# Designing a minibinder against the receptor kinase GSO1

The site on GSO1, an LRR receptor-like serine/threonine-protein kinase from Forsythieae, is chemically mixed: greasy side chains lie among serines, backbone groups and charges of both signs. A binder has to cover this surface while repaying polar groups for the water they lose. All structures and binding outcomes here are predictions from modeling, not measurements.

Target sequence: MLPRALGNFSASIEAFSVSFCGIKGIVPNEIGNMSNLIKLRIGGNELTGTIPDTLGQLTKVQMLRLNDNNIQGSIHVNLCNLVNLYRLDLGNNHLFRQLPTCLGNITSLRKLNLSYNSLTFTIPSTLWNNKKIQIMDLSYNLFNGSLAPEIGSMKAIRELYLSRNQFS

Starting binder, 74 residues: MKLYVIFQTEEGIYVLPVPKDGRPTLEELLEVLKELPLPPKADFLEVIPAGDRSPEEIEEIARRDLEEFERDEE

Predicted structure:
């Protein structure tokens, strides 16, 4: 029997990991069809292009790691649809522009790594007011604005990395 | 570079070579995975580089990585 129903293959997968495999090209829009994903890890490759809007369709995802690639563009509001997101790692890419203001509204978020990008503007107040984040690395970016008194609002924070930015 | 795909089902862990030489795009990899003779209920899928590893070493990596996946869900 041929597994021609393999179109359902991508819908059954809960963990998809392709790390350090020399994978090139873009993250295709079809990644959003893997609707049962809980963990997506494709870090340490040679991926290019932008973060596809269809990643916002992965509403069950708890771990999204695209770190250590050549991904560019901005972080779109569609990532805020990931209401179960526990860990977001987009570090060491070529991301730019401002963070979406809704990012801090992801109440499940515990670990956020956006280090080593070209992200700009001020950090959203929703992120400073997030009561659950334990680890946040925004170092080596182009963030600006003032840090006091916003740092005091992060009640669960255990590790905060803000070095090598444009804070005043 | 040679890649292996590892996937988990209720029936066990499967290790298959990815029939694509070199370094594929993610799109190419996904297309190859759709064409493999996979059971319909795979939960866990990992692609790893082979290196100089034996099939037994690849299977051991698969078991370790599955254990880490299950632990992370706790």
């Amino acid at each position: 029997m041929l597994p021609r129903a393999l179109g359902n293959f991508s819908a059954s997968i809960e963990a998809f990991s392709v790390s350090f495999c020399g994978i090139k090209g873009i993250v295709p829009n079809e990644i959003g069809n893997m609707s049962n994903l809980i963990k997506l890890r494709i870090g340490g490759n040679e991926l290019t292009g932008t973060i596809p809007d269809t990643l916002g369709q992965l509403t069950k995802v708890q771990m999204l790691r695209l770190n250590d690639n050549n991904i560019q563009g901005s972080i779109h509001v569609n990532l805020c649809n990931l209401v179960n997101l526990y860990r977001l790692d987009l570090g060491n890419n070529h991301l730019f522009r401002q963070l979406p203001t809704c990012l801090g509204n992801i109440t499940s978020l515990r670990k956020l790594n956006l280090s080593y990008n070209s992200l700009t503007f001020t950090i959203p107040s929703t992120l400073w007011n997030n009561k659950k984040i334990q680890i946040m690395d925004l170092s080596y970016n182009l963030f600006n604005g003032s840090l006091a008194p916003e740092i005091g609002s992060m009640k669960a924070i255990r590790e905060l990395y803000l070095s090598r930015n444009q804070f005043s | 570079m040679k890649l292996y795909v590892i996937f988990q089902t209720e029936e066990g862990i499967y290790v298959l070579p990815v029939p694509k030489d070199g370094r594929p795009t993610l799109e190419e990899l996904l297309e190859v995975l759709k064409e493999l003779p996979l059971p319909p209920k795979a939960d866990f899928l990992e692609v790893i580089p082979a290196g100089d590893r034996s099939p037994e070493e690849i299977e051991e990596i698969a078991r370790r990585d599955l254990e880490e996946f299950e632990r992370d869900e706790e």

Each mutant is made from, and compared with, the best design so far, called the parent sequence.

## 1. Binder positions 25 and 29

The binder with Thr25 to Phe and Leu29 to Thr is predicted to underperform the parent sequence by a wide margin. In the parent, loop residue Thr25 rests on target Lys24 and Gly25, and Leu29 in the first helix covers target Val18. The mutant cannot be placed reliably, so crowding by Phe and lost hydrophobic cover are only guesses. Both mutations are dropped.

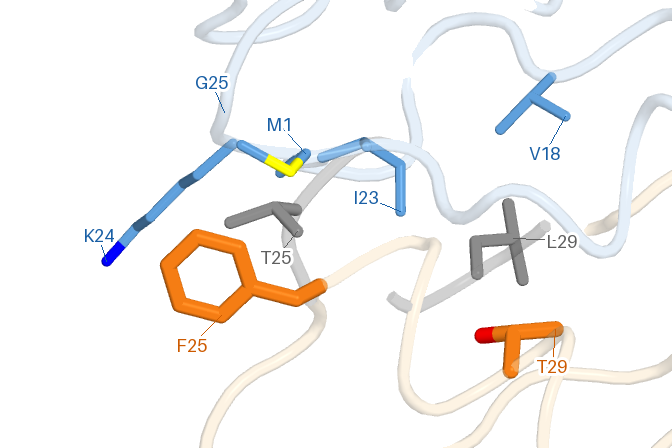
Thr25 to Phe and Leu29 to Thr near target Val18, Lys24 and Gly25, with old side chains gray, new ones orange and the target blue. Here and below, any dashes link polar atoms that lie close in one sampled model; the discussion ignores those that don't recur across predictions.

## 2. Binder positions 24 and 43

With Pro24 to Ile and Asp43 to Thr, affinity is estimated to be higher than that of the parent sequence. Ile24 keeps proline's loop contacts with target Ile23 and Lys24. In the third strand, Thr43 retains backbone hydrogen bonds to target Glu14 and Ala15 and now packs against Glu14. Removing a negative charge beside that glutamate plausibly helps, though binder Glu74 also gains salt bridges to target Arg41 and Arg65. Both mutations are carried forward.

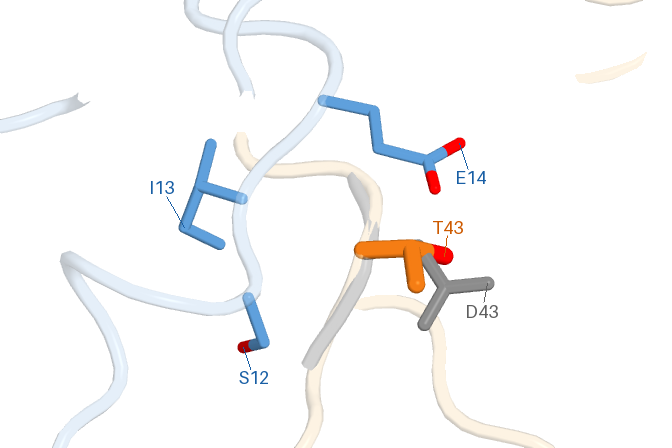
Asp43 to Thr beside target Ser12, Ile13 and Glu14.

## 3. Binder positions 26, 46 and 47

Once Leu26 to Val, Glu46 to Gln and Val47 to Leu are made, binding is expected to fall sharply. Leu26, in the first helix, reaches target Ile23, Val27, Pro28 and Leu47 and bonds to the backbone of target Lys24. Valine keeps only Pro28, suggesting it is too short for this hydrophobic patch. In the third strand, Gln46 nearly leaves target Ser17, while binder Leu47 adds target Cys21. The parent sequence stays.

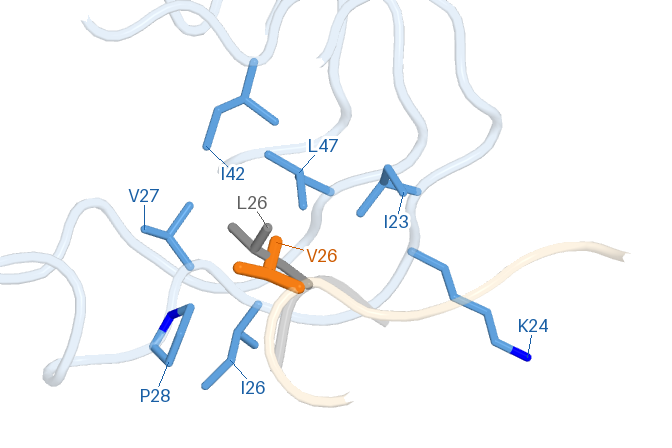
Leu26 to Val among target Ile23, Val27, Pro28 and Leu47.

## 4. Binder positions 42 and 69

Ala42 to Asn and Phe69 to Leu together help predicted binding. Loop residue Asn42 pairs backbone to backbone with target Ser12, and binder Leu38, Pro39 and Thr43 gain contacts with that serine. In the second helix, Leu69 gives up the ring's packing on target Ala15 and Lys39 but keeps a backbone hydrogen bond to Lys39. A better fit around Ser12 may explain the gain, although neither mutation is tested alone. Both join the parent sequence.

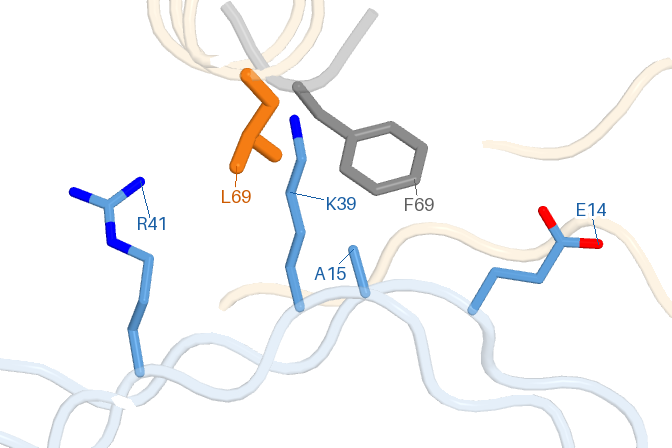
Phe69 to Leu near target Ala15, Lys39 and Arg41.

## 5. Binder positions 43 and 46

Relative to the parent sequence, Thr43 to Asp with Glu46 to Met greatly weakens the modeled association. Thr43 hydrogen-bonds to target Ser12 and packs on Ser12 and Ile13. Aspartate loses these contacts and puts a negative charge next to target Glu14, a likely source of repulsion. Met46 lies on target Ser17 as glutamate did, while binder Leu26 slips off target Ile23 and Leu47. Neither mutation is kept.

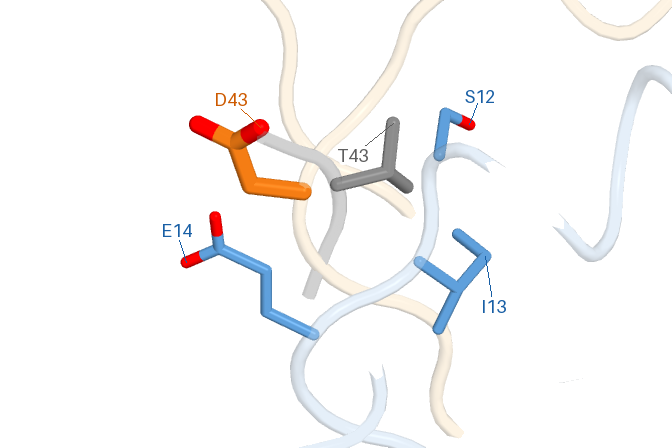
Thr43 to Asp next to target Ser12, Ile13 and Glu14.

## 6. Binder positions 23 and 43

Set against the parent sequence, the mutant with Arg23 to Pro and Thr43 to Asp is predicted to bind more weakly. Loop residue 23 trades its salt bridge to target Glu46 for packing on target Lys24. Asp43 again sits near target Glu14 and loses threonine's hold on Ser12. The repeat with a different partner mutation strengthens the case against an acid here. The parent sequence is unchanged.

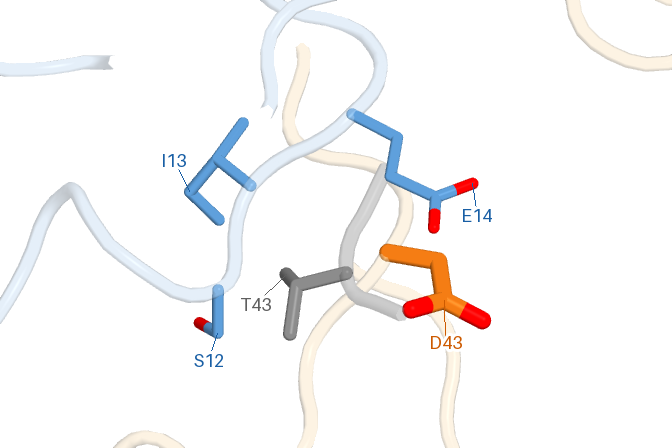
Thr43 to Asp, with target Ser12, Ile13 and Glu14 drawn.

## 7. Binder positions 34 and 40

The binder with Lys34 to Gln and Pro40 to Phe is expected to underperform the parent sequence. Gln34, in the first helix, keeps target Phe9 and adds Ala5, while Phe40 gains a backbone hydrogen bond to target Ser12. However, the binder shifts on the target, and its Leu38 and Pro39 lose their Ser12 contacts. Proline's rigidity may have been holding this loop in shape. The mutant is set aside.

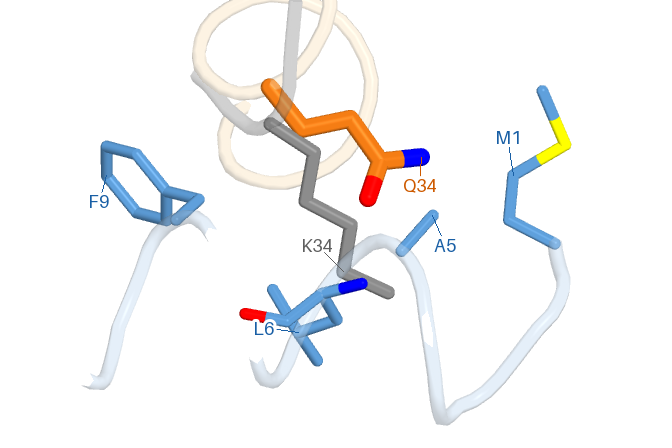
Lys34 to Gln near target Ala5, Leu6 and Phe9.

## 8. Binder positions 42 and 47

With Asn42 to Pro and Val47 to Leu, estimated affinity is lower than that of the parent sequence. Pro42 adds contacts with target Ile13, and binder Leu47 extends beyond target Val18 to Cys21 and Ile23. Meanwhile binder Leu26 loses target Ile23, and Leu33 loses target Phe16, as it did in mutant 3. The larger residue at 47 may push the first helix off its patch. Both mutations are dropped.

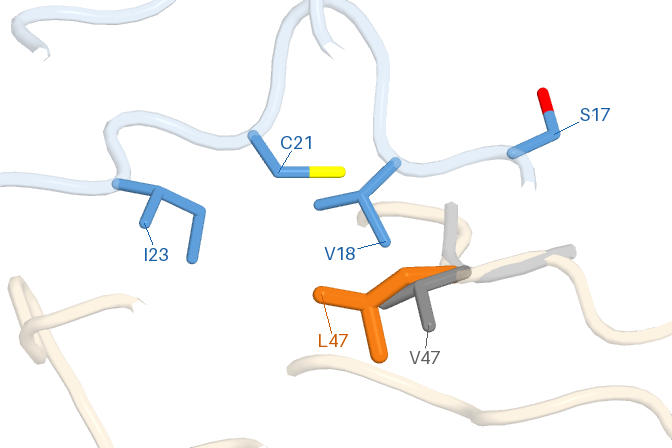
Val47 to Leu beside target Val18, Cys21 and Ile23.

## 9. Binder positions 23, 46 and 69

Once Arg23 to Leu, Glu46 to Val and Leu69 to Phe are introduced, binding is expected to decrease. Like proline before it, Leu23 touches target Lys24 but cannot form the salt bridge to target Glu46, a possible shared cost. Val46 stays on target Ser17, and Phe69 packs on target Lys39 in place of hydrogen-bonding to it. The parent sequence stands.

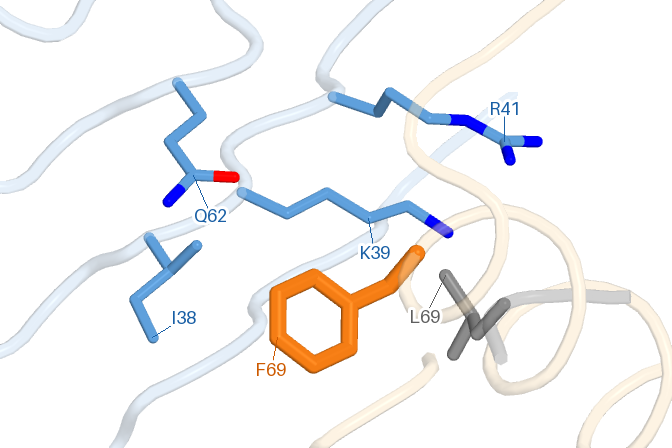
Leu69 to Phe near target Ile38, Lys39 and Arg41.

## 10. Binder positions 27 and 74

Glu27 to Leu with Glu74 to Leu neither helps nor hurts predicted binding appreciably. Leu27, in the first helix, settles on target Pro28, which glutamate only grazed. The terminal Leu74 finds target Met63, where Glu74 had no steady partner, and binder Thr25 loses target Gly25. Extra hydrophobic contact at these positions seems to buy little, and neither mutation is adopted.

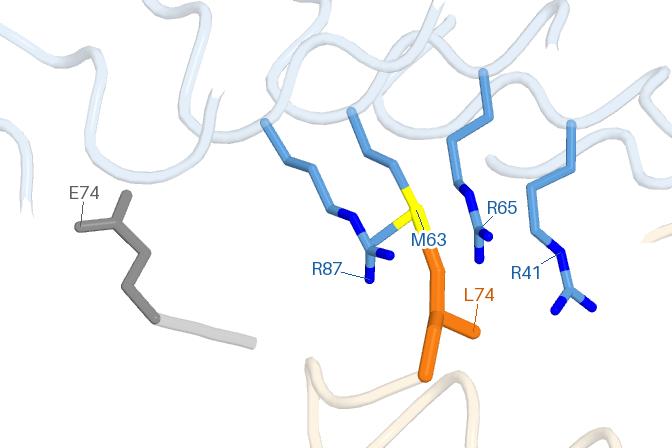
Glu74 to Leu near target Arg41, Met63, Arg65 and Arg87, with the old binder overlaid on the new pose.

## 11. Binder positions 26, 44 and 46

Relative to the parent sequence, Leu26 to Met, Phe44 to Thr and Glu46 to Leu strengthen the modeled association. Met26 keeps target Ile23, Pro28 and Leu47, gives up Val27, and reaches Phe16 and Ile42. Its long, flexible chain may fill this patch better. In the third strand, Thr44 keeps target Ala15 but leaves Glu14, and Leu46 stays on target Ser17. The credit cannot be divided, and all three enter the parent sequence.

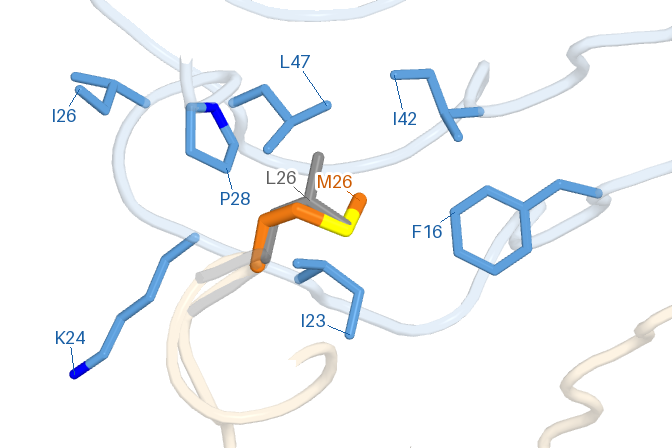
Leu26 to Met among target Phe16, Ile23, Pro28, Ile42 and Leu47.

## 12. Binder positions 26 and 72

Against the parent sequence, the mutant with Met26 to Arg and Asp72 to Pro is predicted to bind far more weakly. No trustworthy bound structure emerges. Arginine would bring a charge into methionine's hydrophobic patch, a plausible cause, although proline also replaces a tail residue that rested on target Met63. Both mutations are discarded.

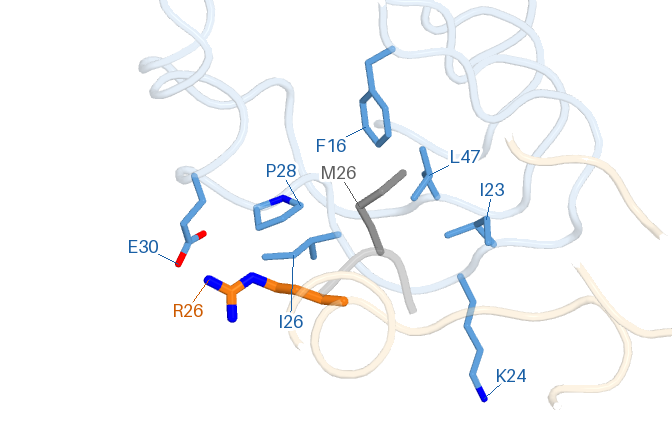
Met26 to Arg near target Phe16, Ile23, Pro28 and Leu47, with the mutant overlaid on the earlier design's pose.

## 13. Binder positions 39 and 72

The binder with Pro39 to Thr and Asp72 to Glu is predicted to underperform the parent sequence. Thr39 loses proline's backbone hydrogen bond to target Ser12, and binder Thr43 loses its side-chain hold on that serine, perhaps because the loop is looser. Glu72 leaves target Met63 and only brushes target Lys39 and Gln62. The parent sequence is retained.

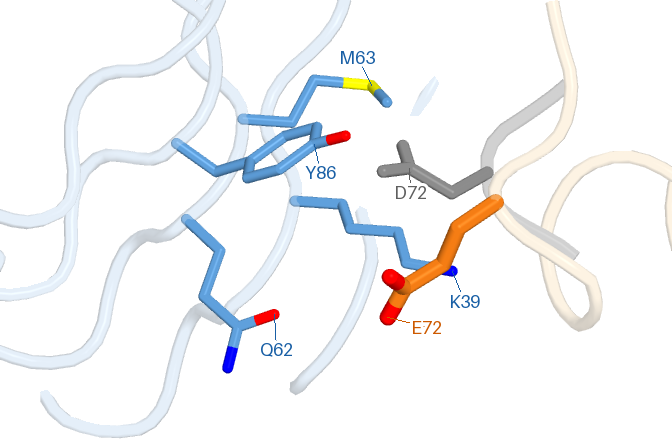
Asp72 to Glu near target Lys39, Gln62 and Met63.

## 14. Binder positions 44 and 69

With Thr44 to Ile and Leu69 to Glu, affinity is estimated to be much lower than that of the parent sequence. Ile44 still touches target Ala15. Glu69 forms a salt bridge with target Arg41 but abandons leucine's contacts with target Ser17 and Lys39. Binder Leu30 also loses target Phe9, and contacts with Ser12 thin out. The new charge pair apparently cannot repay these losses, and neither mutation is kept.

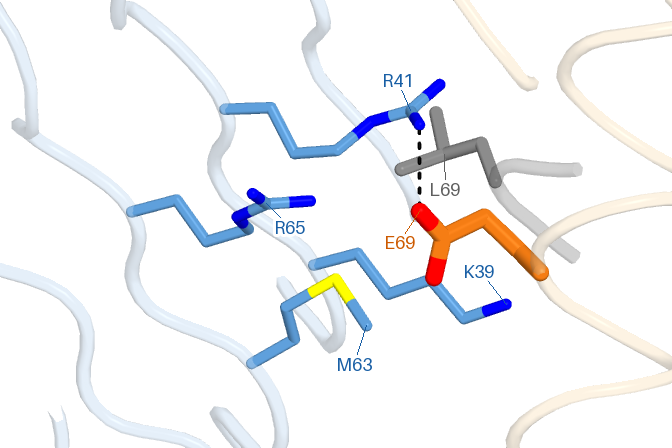
Leu69 to Glu near target Lys39 and Arg41, with the old binder overlaid on the new pose.

## 15. Binder positions 45 and 74

Once Leu45 to Ser and Glu74 to Tyr are made, binding is expected to drop steeply. Ser45 preserves the third strand's backbone bonds to target Ala15 and Ser17 and still touches Ile13 and Phe16, but loses Phe9. Tyr74 moves a backbone hydrogen bond from target Arg87 to Lys111. Since position 74 accepted leucine earlier, the small polar serine among hydrophobic residues is the likelier cause. The parent sequence stays.

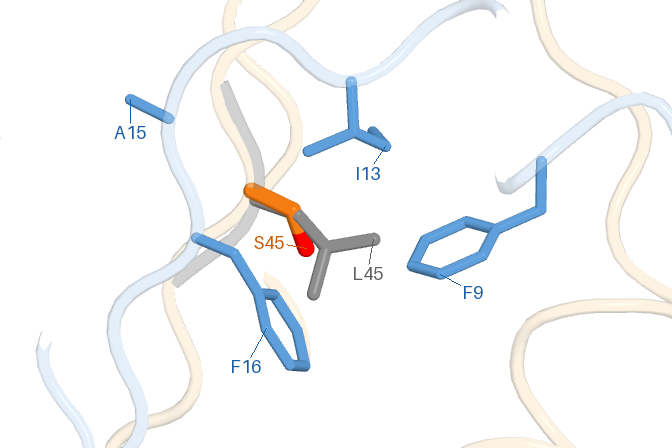
Leu45 to Ser facing target Phe9, Ile13 and Phe16.

## 16. Binder positions 33, 41 and 42

Leu33 to Met, Lys41 to Asn and Asn42 to Glu together hurt predicted binding. Met33, in the first helix, covers target Phe9 and Phe16 as leucine did, and loop residue 41 remains marginal. Glu42 keeps its backbone bond to target Ser12 and adds contacts with Glu14, while binder Thr43 loses target Ile13. Another acid beside target Glu14 may be unfavorable, but the contacts do not settle the cause. The mutations are dropped.

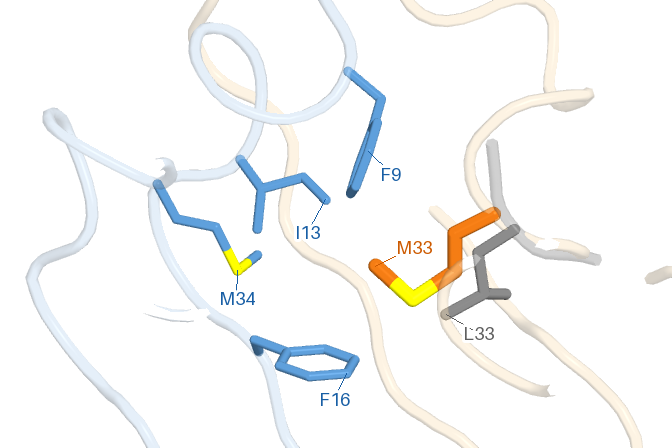
Leu33 to Met against target Phe9, Ile13 and Phe16.

## What the target wants from a binder

Mutant 11 is the best design, with a confidently modeled interface and predicted binding far better than at the start. It carries Pro24 to Ile, Leu26 to Met, Ala42 to Asn, Asp43 to Thr, Phe44 to Thr, Glu46 to Leu and Phe69 to Leu.

Final binder: MKLYVIFQTEEGIYVLPVPKDGRITMEELLEVLKELPLPPKNTTLLVIPAGDRSPEEIEEIARRDLEELERDEE

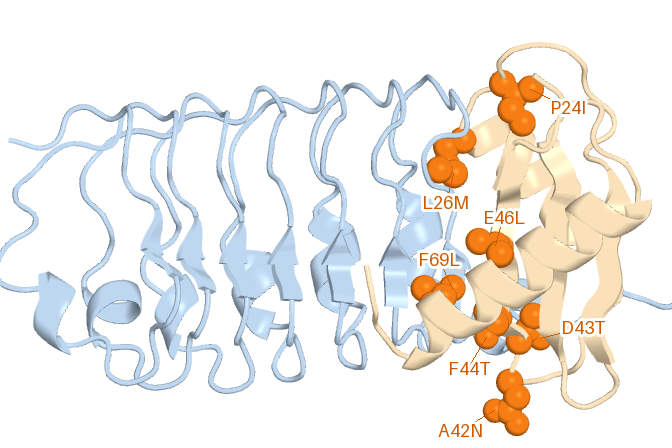
The whole final complex, with the target pale blue, the binder pale orange and side chains that differ from the start as orange spheres.

The predictions favor a binder strand, residues 43 to 47, paired with the target backbone from Ser12 to Ser17 and backed by hydrophobic packing. Binder Leu30, Leu33 and Leu45 cover target Phe9 and Phe16, while position 26 suits a long nonpolar side chain such as methionine. Around target Ser12, they favor neutral, polar Asn42 and Thr43, with prolines kept at 39 and 40. Binder Arg23 pairs with target Glu46, compact Val47 sits on target Val18, and Leu69 lies against target Ser17 and Lys39.

The changes to avoid, all inferred from combined mutations, are acids near target Glu14, a short or charged residue at binder position 26, a small polar one at 45, leucine at 47 and glutamate at 69.